The target is the Abi-like protein from Helicobacter.

Target sequence: MLDFSALSLQETQRLFSKERVASYESPKQHFDNLALIGAISQNLGISEILLRNKIDSIMSGNMPNLLWLERLPSELQSHIDKSLSKHKIISTQSLGFWLKVIDAHKIHSKLFSYDFLENLNFKKYYERNANRFKNGVRLRRYHKASLLLHLLRNLRNRAFHFENLYKLNEDNKPRLMASIKSEKNSLAVINLQTDKIEVLLEDLIGEFYKEAENT

Starting minibinder sequence: MQELLEKVEKQAEIQDNNKLEDAVDDLQDELKAAGKGSPEDFKTAGKLVNAPGIEGYDKMIAIVKKAMS

A model of the two together, with the target as the first chain:
Amino acid sequence: MLDFSALSLQETQRLFSKERVASYESPKQHFDNLALIGAISQNLGISEILLRNKIDSIMSGNMPNLLWLERLPSELQSHIDKSLSKHKIISTQSLGFWLKVIDAHKIHSKLFSYDFLENLNFKKYYERNANRFKNGVRLRRYHKASLLLHLLRNLRNRAFHFENLYKLNEDNKPRLMASIKSEKNSLAVINLQTDKIEVLLEDLIGEFYKEAENT
Amino acid sequence: MQELLEKVEKQAEIQDNNKLEDAVDDLQDELKAAGKGSPEDFKTAGKLVNAPGIEGYDKMIAIVKKAMS
Repeated sequence: MLDFSALSLQETQRLFSKERVASYESPKQHFDNLALIGAISQNLGISEILLRNKIDSIMSGNMPNLLWLERLPSELQSHIDKSLSKHKIISTQSLGFWLKVIDAHKIHSKLFSYDFLENLNFKKYYERNANRFKNGVRLRRYHKASLLLHLLRNLRNRAFHFENLYKLNEDNKPRLMASIKSEKNSLAVINLQTDKIEVLLEDLIGEFYKEAENT
Repeated sequence: MQELLEKVEKQAEIQDNNKLEDAVDDLQDELKAAGKGSPEDFKTAGKLVNAPGIEGYDKMIAIVKKAMS
């Protein structure tokens, strides 16, 4: 392995671009970000695979075999090559596809245990998170489920594009975040602090590992 | 309370699980305020809303009706 810590700032900028390096607090943080992506990649993969298999399990219980794939909204139908086996169709879809399946069939809360969602306090992932919409209305279990799923998708997308996981927004909150709107267009925003990424992934894996609650 | 129960039954029929969760939570909030029902029954009803399929909806409605009496 080449030792990049010995490079001057100028040489680092030449190899990795000024724009990329400038988005970090230091060149060391740039390489720390790549190491972080490597360290979480297994748990990202596990969480995605467990999620899509749990969605399939829930949907197959509602509609046996491949029938649930045929009842998707028309925009999702174009993603499906019906000449492929079920397992190939499932294994080739993006997280964005799976979030749309969840939205279309309203299965958000079924992906998690009741107690996990009921007791979840989003301050677990960032101390300034609130458990309410901006208008003061509390987050219900399906709202919390939706926020967790969007956090996973956003984390996965940034990690697999090697983007800066330490990045802060203009308000000094972590750029890793998810938001939802209520039916009254009130916003809820949940941020994910970088040192809580593994906590989130462990929580998701633990919940997706469990079978959907039957009683 | 009877209007909230009818909302629960309606949402169970159309199987919009997010709206069913809302309706059940609203009815349970009203029952708690009236001193009716038990925490165990409310938790069981909530778990049945989260369960796959519709088999649990009849059980959930029965639990809520028991708490209303």

All structures and changes in binding described here are computed predictions, not measurements.

What happens when the starting binder's Lys19 goes to His and Glu21 to Trp?

Prediction: The pair is very damaging, and the new contacts cannot be modelled reliably. In the starting binder, which is the current lead, both residues sit on helix 2. Lys19 forms a salt bridge with target Glu183, while Glu21 pairs with target Arg141 and hydrogen-bonds to Ser109 and the backbone of Arg141 and Tyr142. A bulky, neutral Trp probably cannot maintain that network.

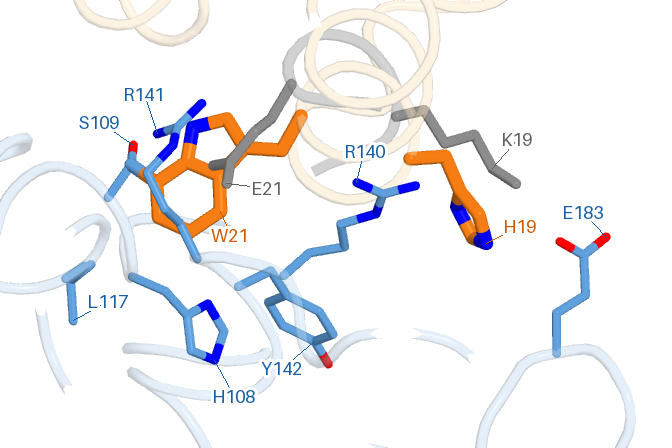
Lys19 to His and Glu21 to Trp near target Arg141 and Glu183, with old side chains gray, new ones orange and target residues blue. Only one of the repeated predictions is pictured each time, with dashes for its possible hydrogen bonds; the discussion ignores those that don't recur across predictions.

How does the binder fare with Asn18 to Gln alone?

Prediction: It comes out behind, with no dependable placement on the target. Asn18, on helix 2, rests against target Lys106 and Tyr142. Gln keeps the amide but adds a carbon, which suggests that side-chain length matters here.

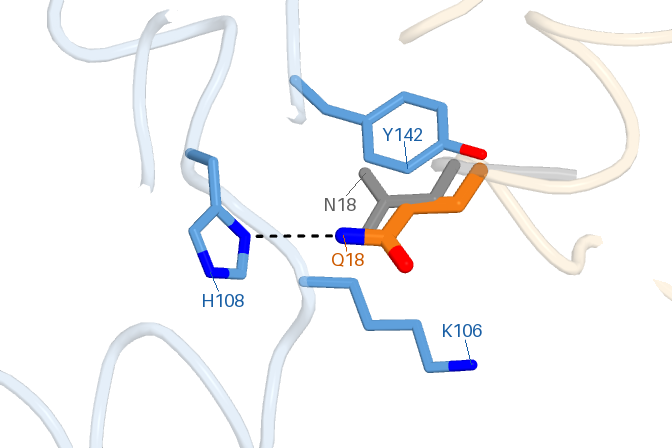
Asn18 to Gln beside target Lys106, His108 and Tyr142.

What about Lys19 to Glu, Val49 to Ile and Pro52 to Asn?

Prediction: The substitutions are tolerated, changing little overall, and are not kept. Glu19 puts a like charge near target Glu183, Ile49 on helix 3 loses a faint contact with target Lys110, and loop residue 52 no longer lies against target Ala212 and Glu213. Binder Ala51 also loses its hydrogen bond to Lys110. New hydrogen bonds from binder Asn17 and Asn50 to the target backbone at Lys106 and Ser109 may compensate.

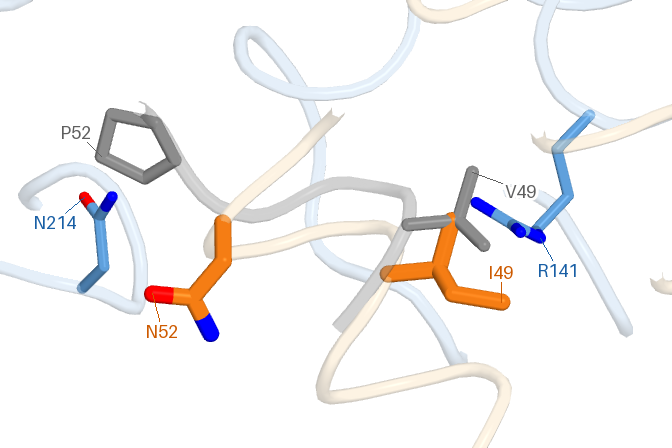
Pro52 to Asn and Val49 to Ile with target Arg141 and Asn214, the old binder overlaid on the new pose.

What if Asn18 to Gln is combined with Glu21 to Met?

Prediction: The design falls far behind the current lead, and its binding geometry is uncertain. The drop exceeds that for Gln18 alone, pointing to an added cost from Met21, which has no carboxylate to offer target Arg141 or Ser109.

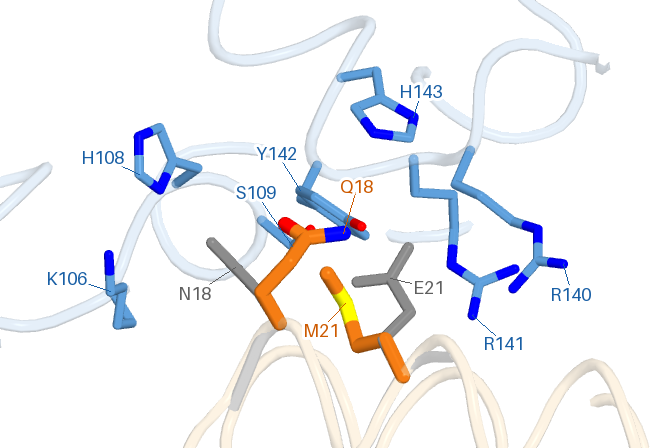
Asn18 to Gln and Glu21 to Met, overlaid on the earlier pose near target Lys106, Arg141 and Tyr142.

What does Asn18 to Tyr do?

Prediction: This substitution is harmful. No clear bound structure emerges, but the ring may be too large to sit where Asn meets target Lys106 and Tyr142, consistent with the result for Gln.

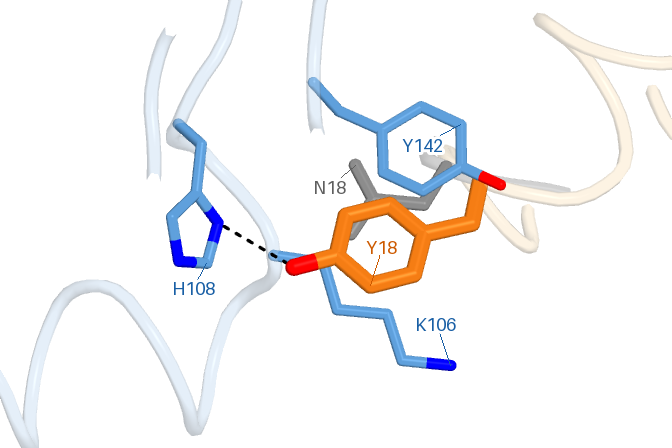
Asn18 to Tyr among target Lys106, His108 and Tyr142.

How do Asp16 to Gln, Asn18 to Lys and Glu21 to Thr work together?

Prediction: They are very harmful and leave the interface unresolved. Asp16, in a binder loop, only grazes target Lys106. Lys18 would bring positive charge toward that same lysine, and Thr21 cannot form a salt bridge with target Arg141. Any of the three could contribute.

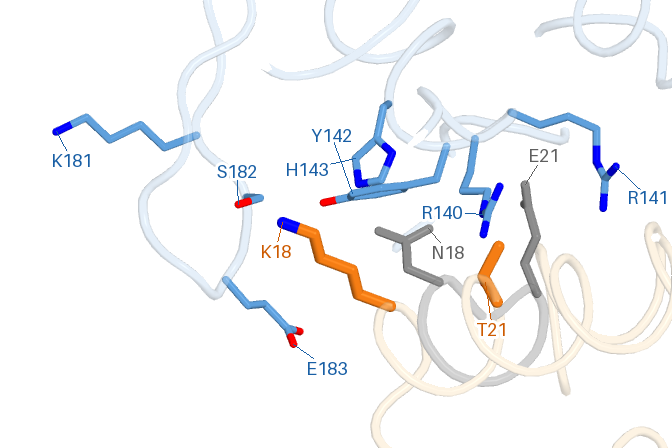
Asn18 to Lys and Glu21 to Thr with target Arg141, Tyr142 and Glu183.

What follows from Asn18 to Asp, Asp22 to Glu and Asn50 to Leu?

Prediction: The combination is damaging, with no trustworthy model of its contacts. In the current lead, Asp22 on helix 2 pairs with target Arg140 and hydrogen-bonds to Tyr142, an arrangement the longer Glu may distort. Leu50 also removes an amide near target Ser109 and Arg141, and Asp18 adds a charge, so the cause is not isolated.

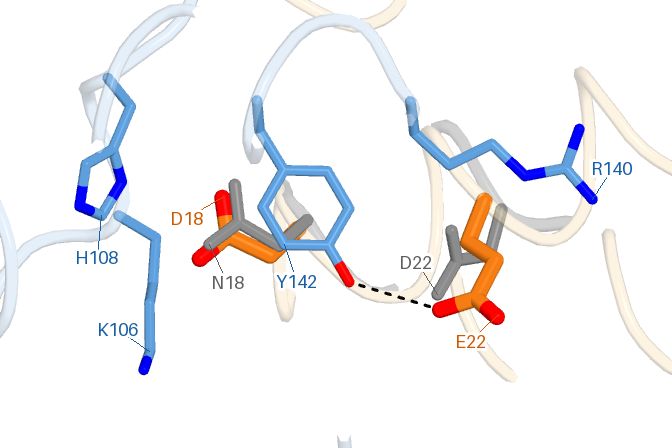
Asn18 to Asp and Asp22 to Glu near target Lys106, Arg140 and Tyr142.

And Asn17 to Tyr, Asn18 to Gly and Asp26 to Gln?

Prediction: This design comes out far behind, and its position on the target is unclear. All three sites are on helix 2. Gly18 removes the side chain that meets target Tyr142 and may loosen the helix, Gln26 gives up the charge that pairs with target Arg140, and Tyr17 adds bulk near target Lys106 and Lys110.

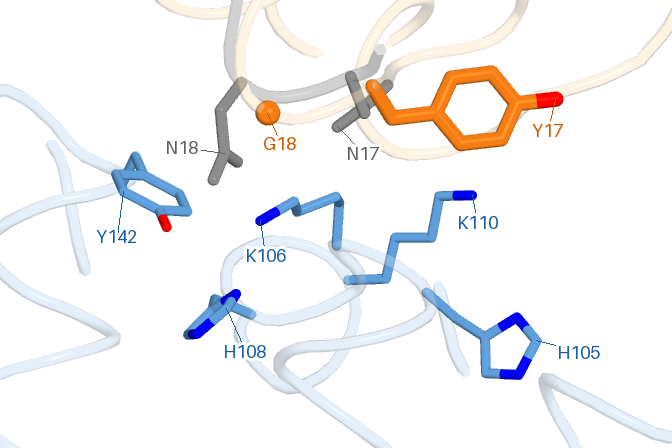
Asn17 to Tyr and Asn18 to Gly beside target Lys106, Lys110 and Tyr142.

What is the effect of Glu21 to Asp, Asp29 to Trp and Tyr57 to Trp?

Prediction: Together they are harmful, and the resulting contacts are uncertain. Asp21 keeps the charge but may not reach all of Glu's partners. Trp29 cannot keep the salt bridge from helix 2 to target Arg138, while Trp57 replaces a helix 4 residue that just brushes target Lys110.

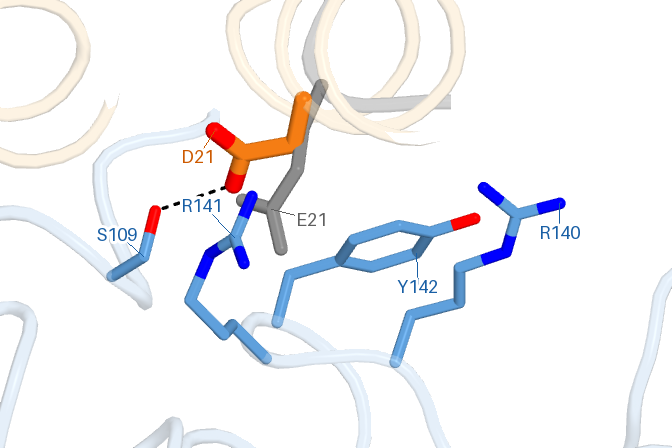
Glu21 to Asp with target Ser109, Arg141 and Tyr142.

Suppose Asn18 goes to Trp, Glu21 to Val and Asp26 to Trp?

Prediction: The set is highly damaging and yields no convincing complex. Hydrophobic side chains replace three polar ones, including acids that pair with target Arg141 and Arg140, and are probably a poor match for this charged surface.

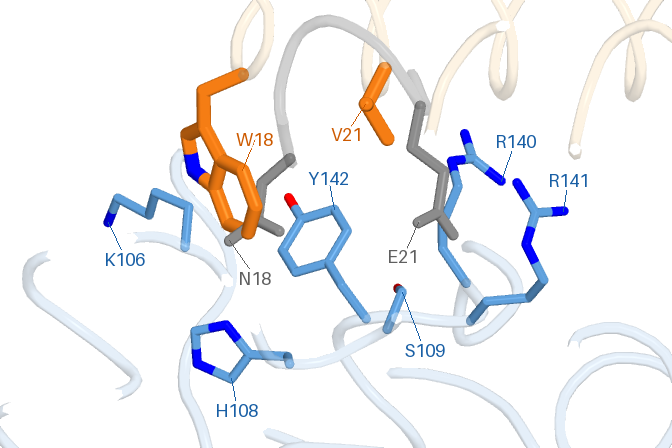
Asn18 to Trp and Glu21 to Val near target Lys106, Arg141 and Tyr142.

What comes of Asp16 to Arg on its own?

Prediction: The design lands far behind, without a well-defined binding mode. The slight contact between this loop residue and target Lys106 does not explain so large an effect. Repulsion between the new Arg and that lysine is one possibility.

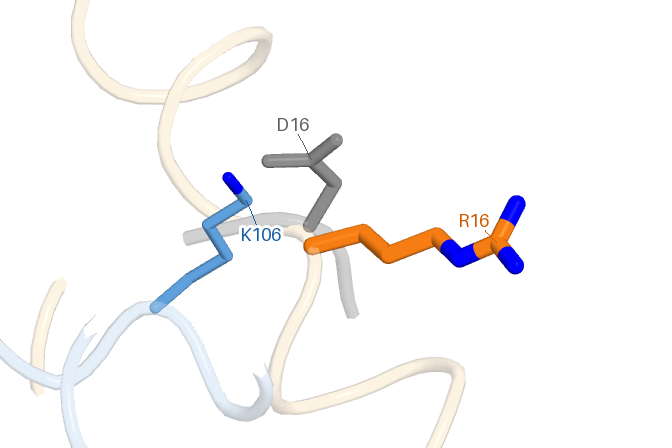
Asp16 to Arg next to target Lys106.

How about Glu21 to Trp with Asn50 to Gln?

Prediction: This pairing is very harmful, and the binder cannot be placed with confidence. Asn50 on helix 3 makes only light contacts in the current lead, so losing Glu21's bonds around target Arg141 seems the likelier cause, though Gln50 may contribute.

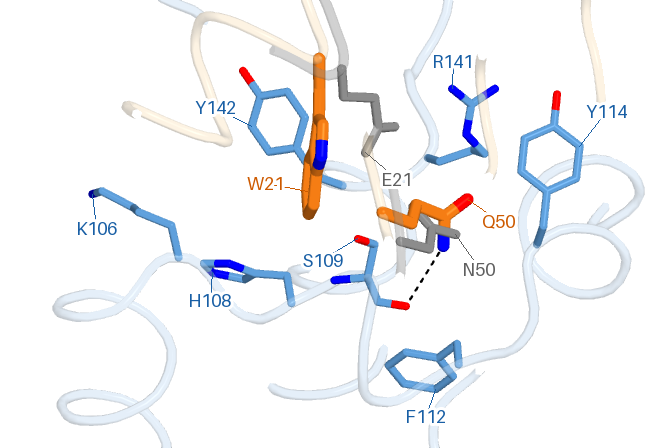
Glu21 to Trp and Asn50 to Gln with target Ser109, Tyr114 and Arg141.

What happens with Gln2 to Glu, Glu6 to Lys and Val8 to Ile?

Prediction: The substitutions are helpful, and this design becomes the current lead. All lie on helix 1, with no lasting target contact before or after. Elsewhere, binder Asn17 gains a hydrogen bond to the backbone of target Lys106. The benefit is presumably indirect: Glu2 and Lys6 could pair across a helical turn, or Ile8 could adjust the binder's internal packing.

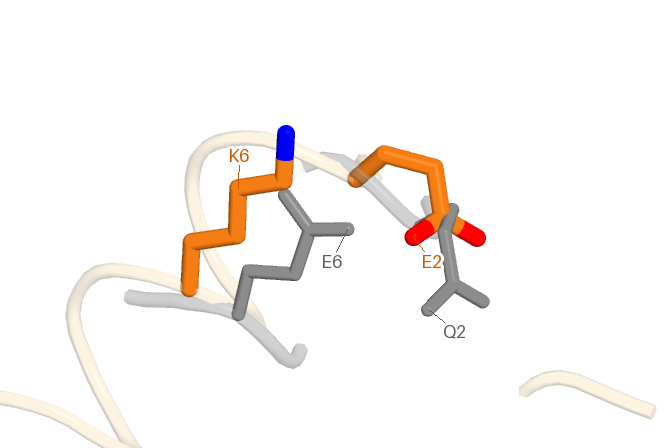
Gln2 to Glu and Glu6 to Lys, with no target residue near enough to show.

What if that design takes Lys19 to Asn, Glu21 to Asp and Lys43 to Asn?

Prediction: It drops far behind the current lead, and its contacts are unresolved. Lys43 on helix 3 lies against target Tyr114 and pairs with Asp115, roles that a short, neutral Asn is unlikely to fill. Asp21 again shortens the acid facing target Arg141. Lys19 has only a marginal contact with target Glu183 to lose.

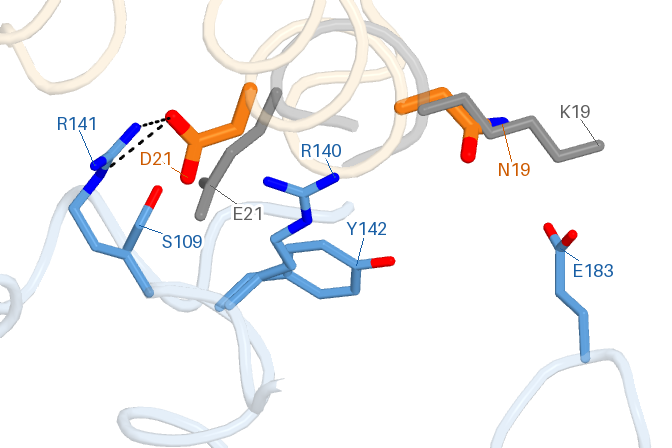
Lys19 to Asn and Glu21 to Asp near target Ser109, Arg141 and Glu183.

How do Asp29 to Asn and Asn50 to Tyr fare?

Prediction: The pair is strongly advantageous, and both substitutions enter the current lead. Where Asn50 rests against target Ser109, Tyr50 also reaches Ser113, Tyr114, Leu117 and Glu213 and hydrogen-bonds to Arg141. Position 29 loses a slight contact with target Arg138. Binder Lys47 gains a salt bridge to target Asp115, and binder Gly53 a backbone hydrogen bond to target Lys110, although Asn17 and Glu21 lose their bonds to the target backbone. The ring's broad contact is a tempting explanation, but this design does not separate the two substitutions.

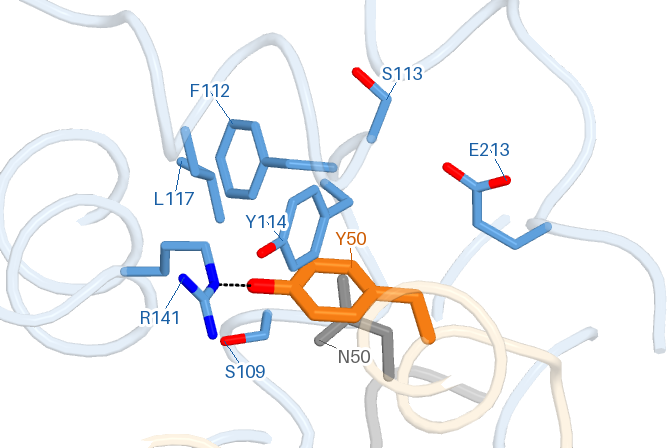
Asn50 to Tyr among target Ser109, Tyr114, Leu117, Arg141 and Glu213.

What does Tyr50 to Asn do, with Asn29 left in place?

Prediction: The reversal comes out ahead and is kept. Asn50 hydrogen-bonds to the backbone of target Ser109 and Phe112, while retaining the bond to Arg141 and contact with Ser109 and Tyr114. Binder Asn17 and Glu21 regain bonds to the target backbone at Lys106 and Arg141, though binder Asp25 loses a salt bridge to Arg141 and binder Lys59 a contact with target Thr215. A small amide seems to suit this site better than a ring. The net gain over these two designs therefore traces to Asp29 to Asn, whose own contacts do not explain it.

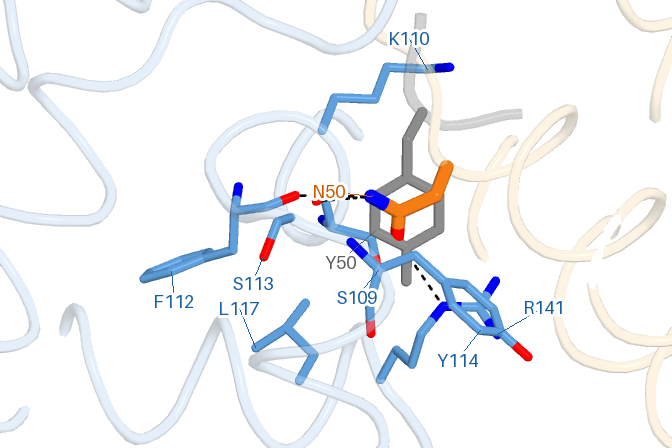
Tyr50 to Asn beside target Ser109, Phe112, Tyr114 and Arg141.

Which design is best overall?

The last one, which is predicted to be far ahead of the start. It carries Gln2 to Glu, Glu6 to Lys, Val8 to Ile and Asp29 to Asn, none in steady contact with the target.

Final sequence: MEELLKKIEKQAEIQDNNKLEDAVDDLQNELKAAGKGSPEDFKTAGKLVNAPGIEGYDKMIAIVKKAMS

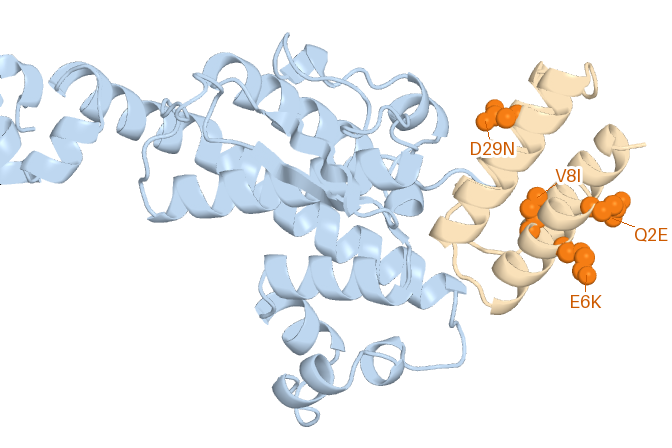
The final complex, with the target pale blue, the binder pale orange and side chains that differ from the start as orange spheres.

What does this target want from a binder?

The predictions favor a polar interface with matched charges. On binder helix 2, that means Glu21 facing target Ser109, Arg141 and Tyr142, and Asp22, Asp25 and Asp26 around target Arg140. The small amides of Asn17 and Asn18 sit by target Lys106. On helix 3, Lys43 and Lys47 lie against target Tyr114 and pair with Asp115, while Asn50 bonds to the target backbone. The binder's backbone at Val49, Ala51 and Gly53 holds target Lys110.

The predictions disfavor larger residues at binder position 18 and Arg at 16. Every design that replaces Glu21 also falls behind, though it is never replaced alone. They favor keeping these contact residues and making changes away from them, with neutral Asn at 29 and the combination of Glu2, Lys6 and Ile8 on helix 1.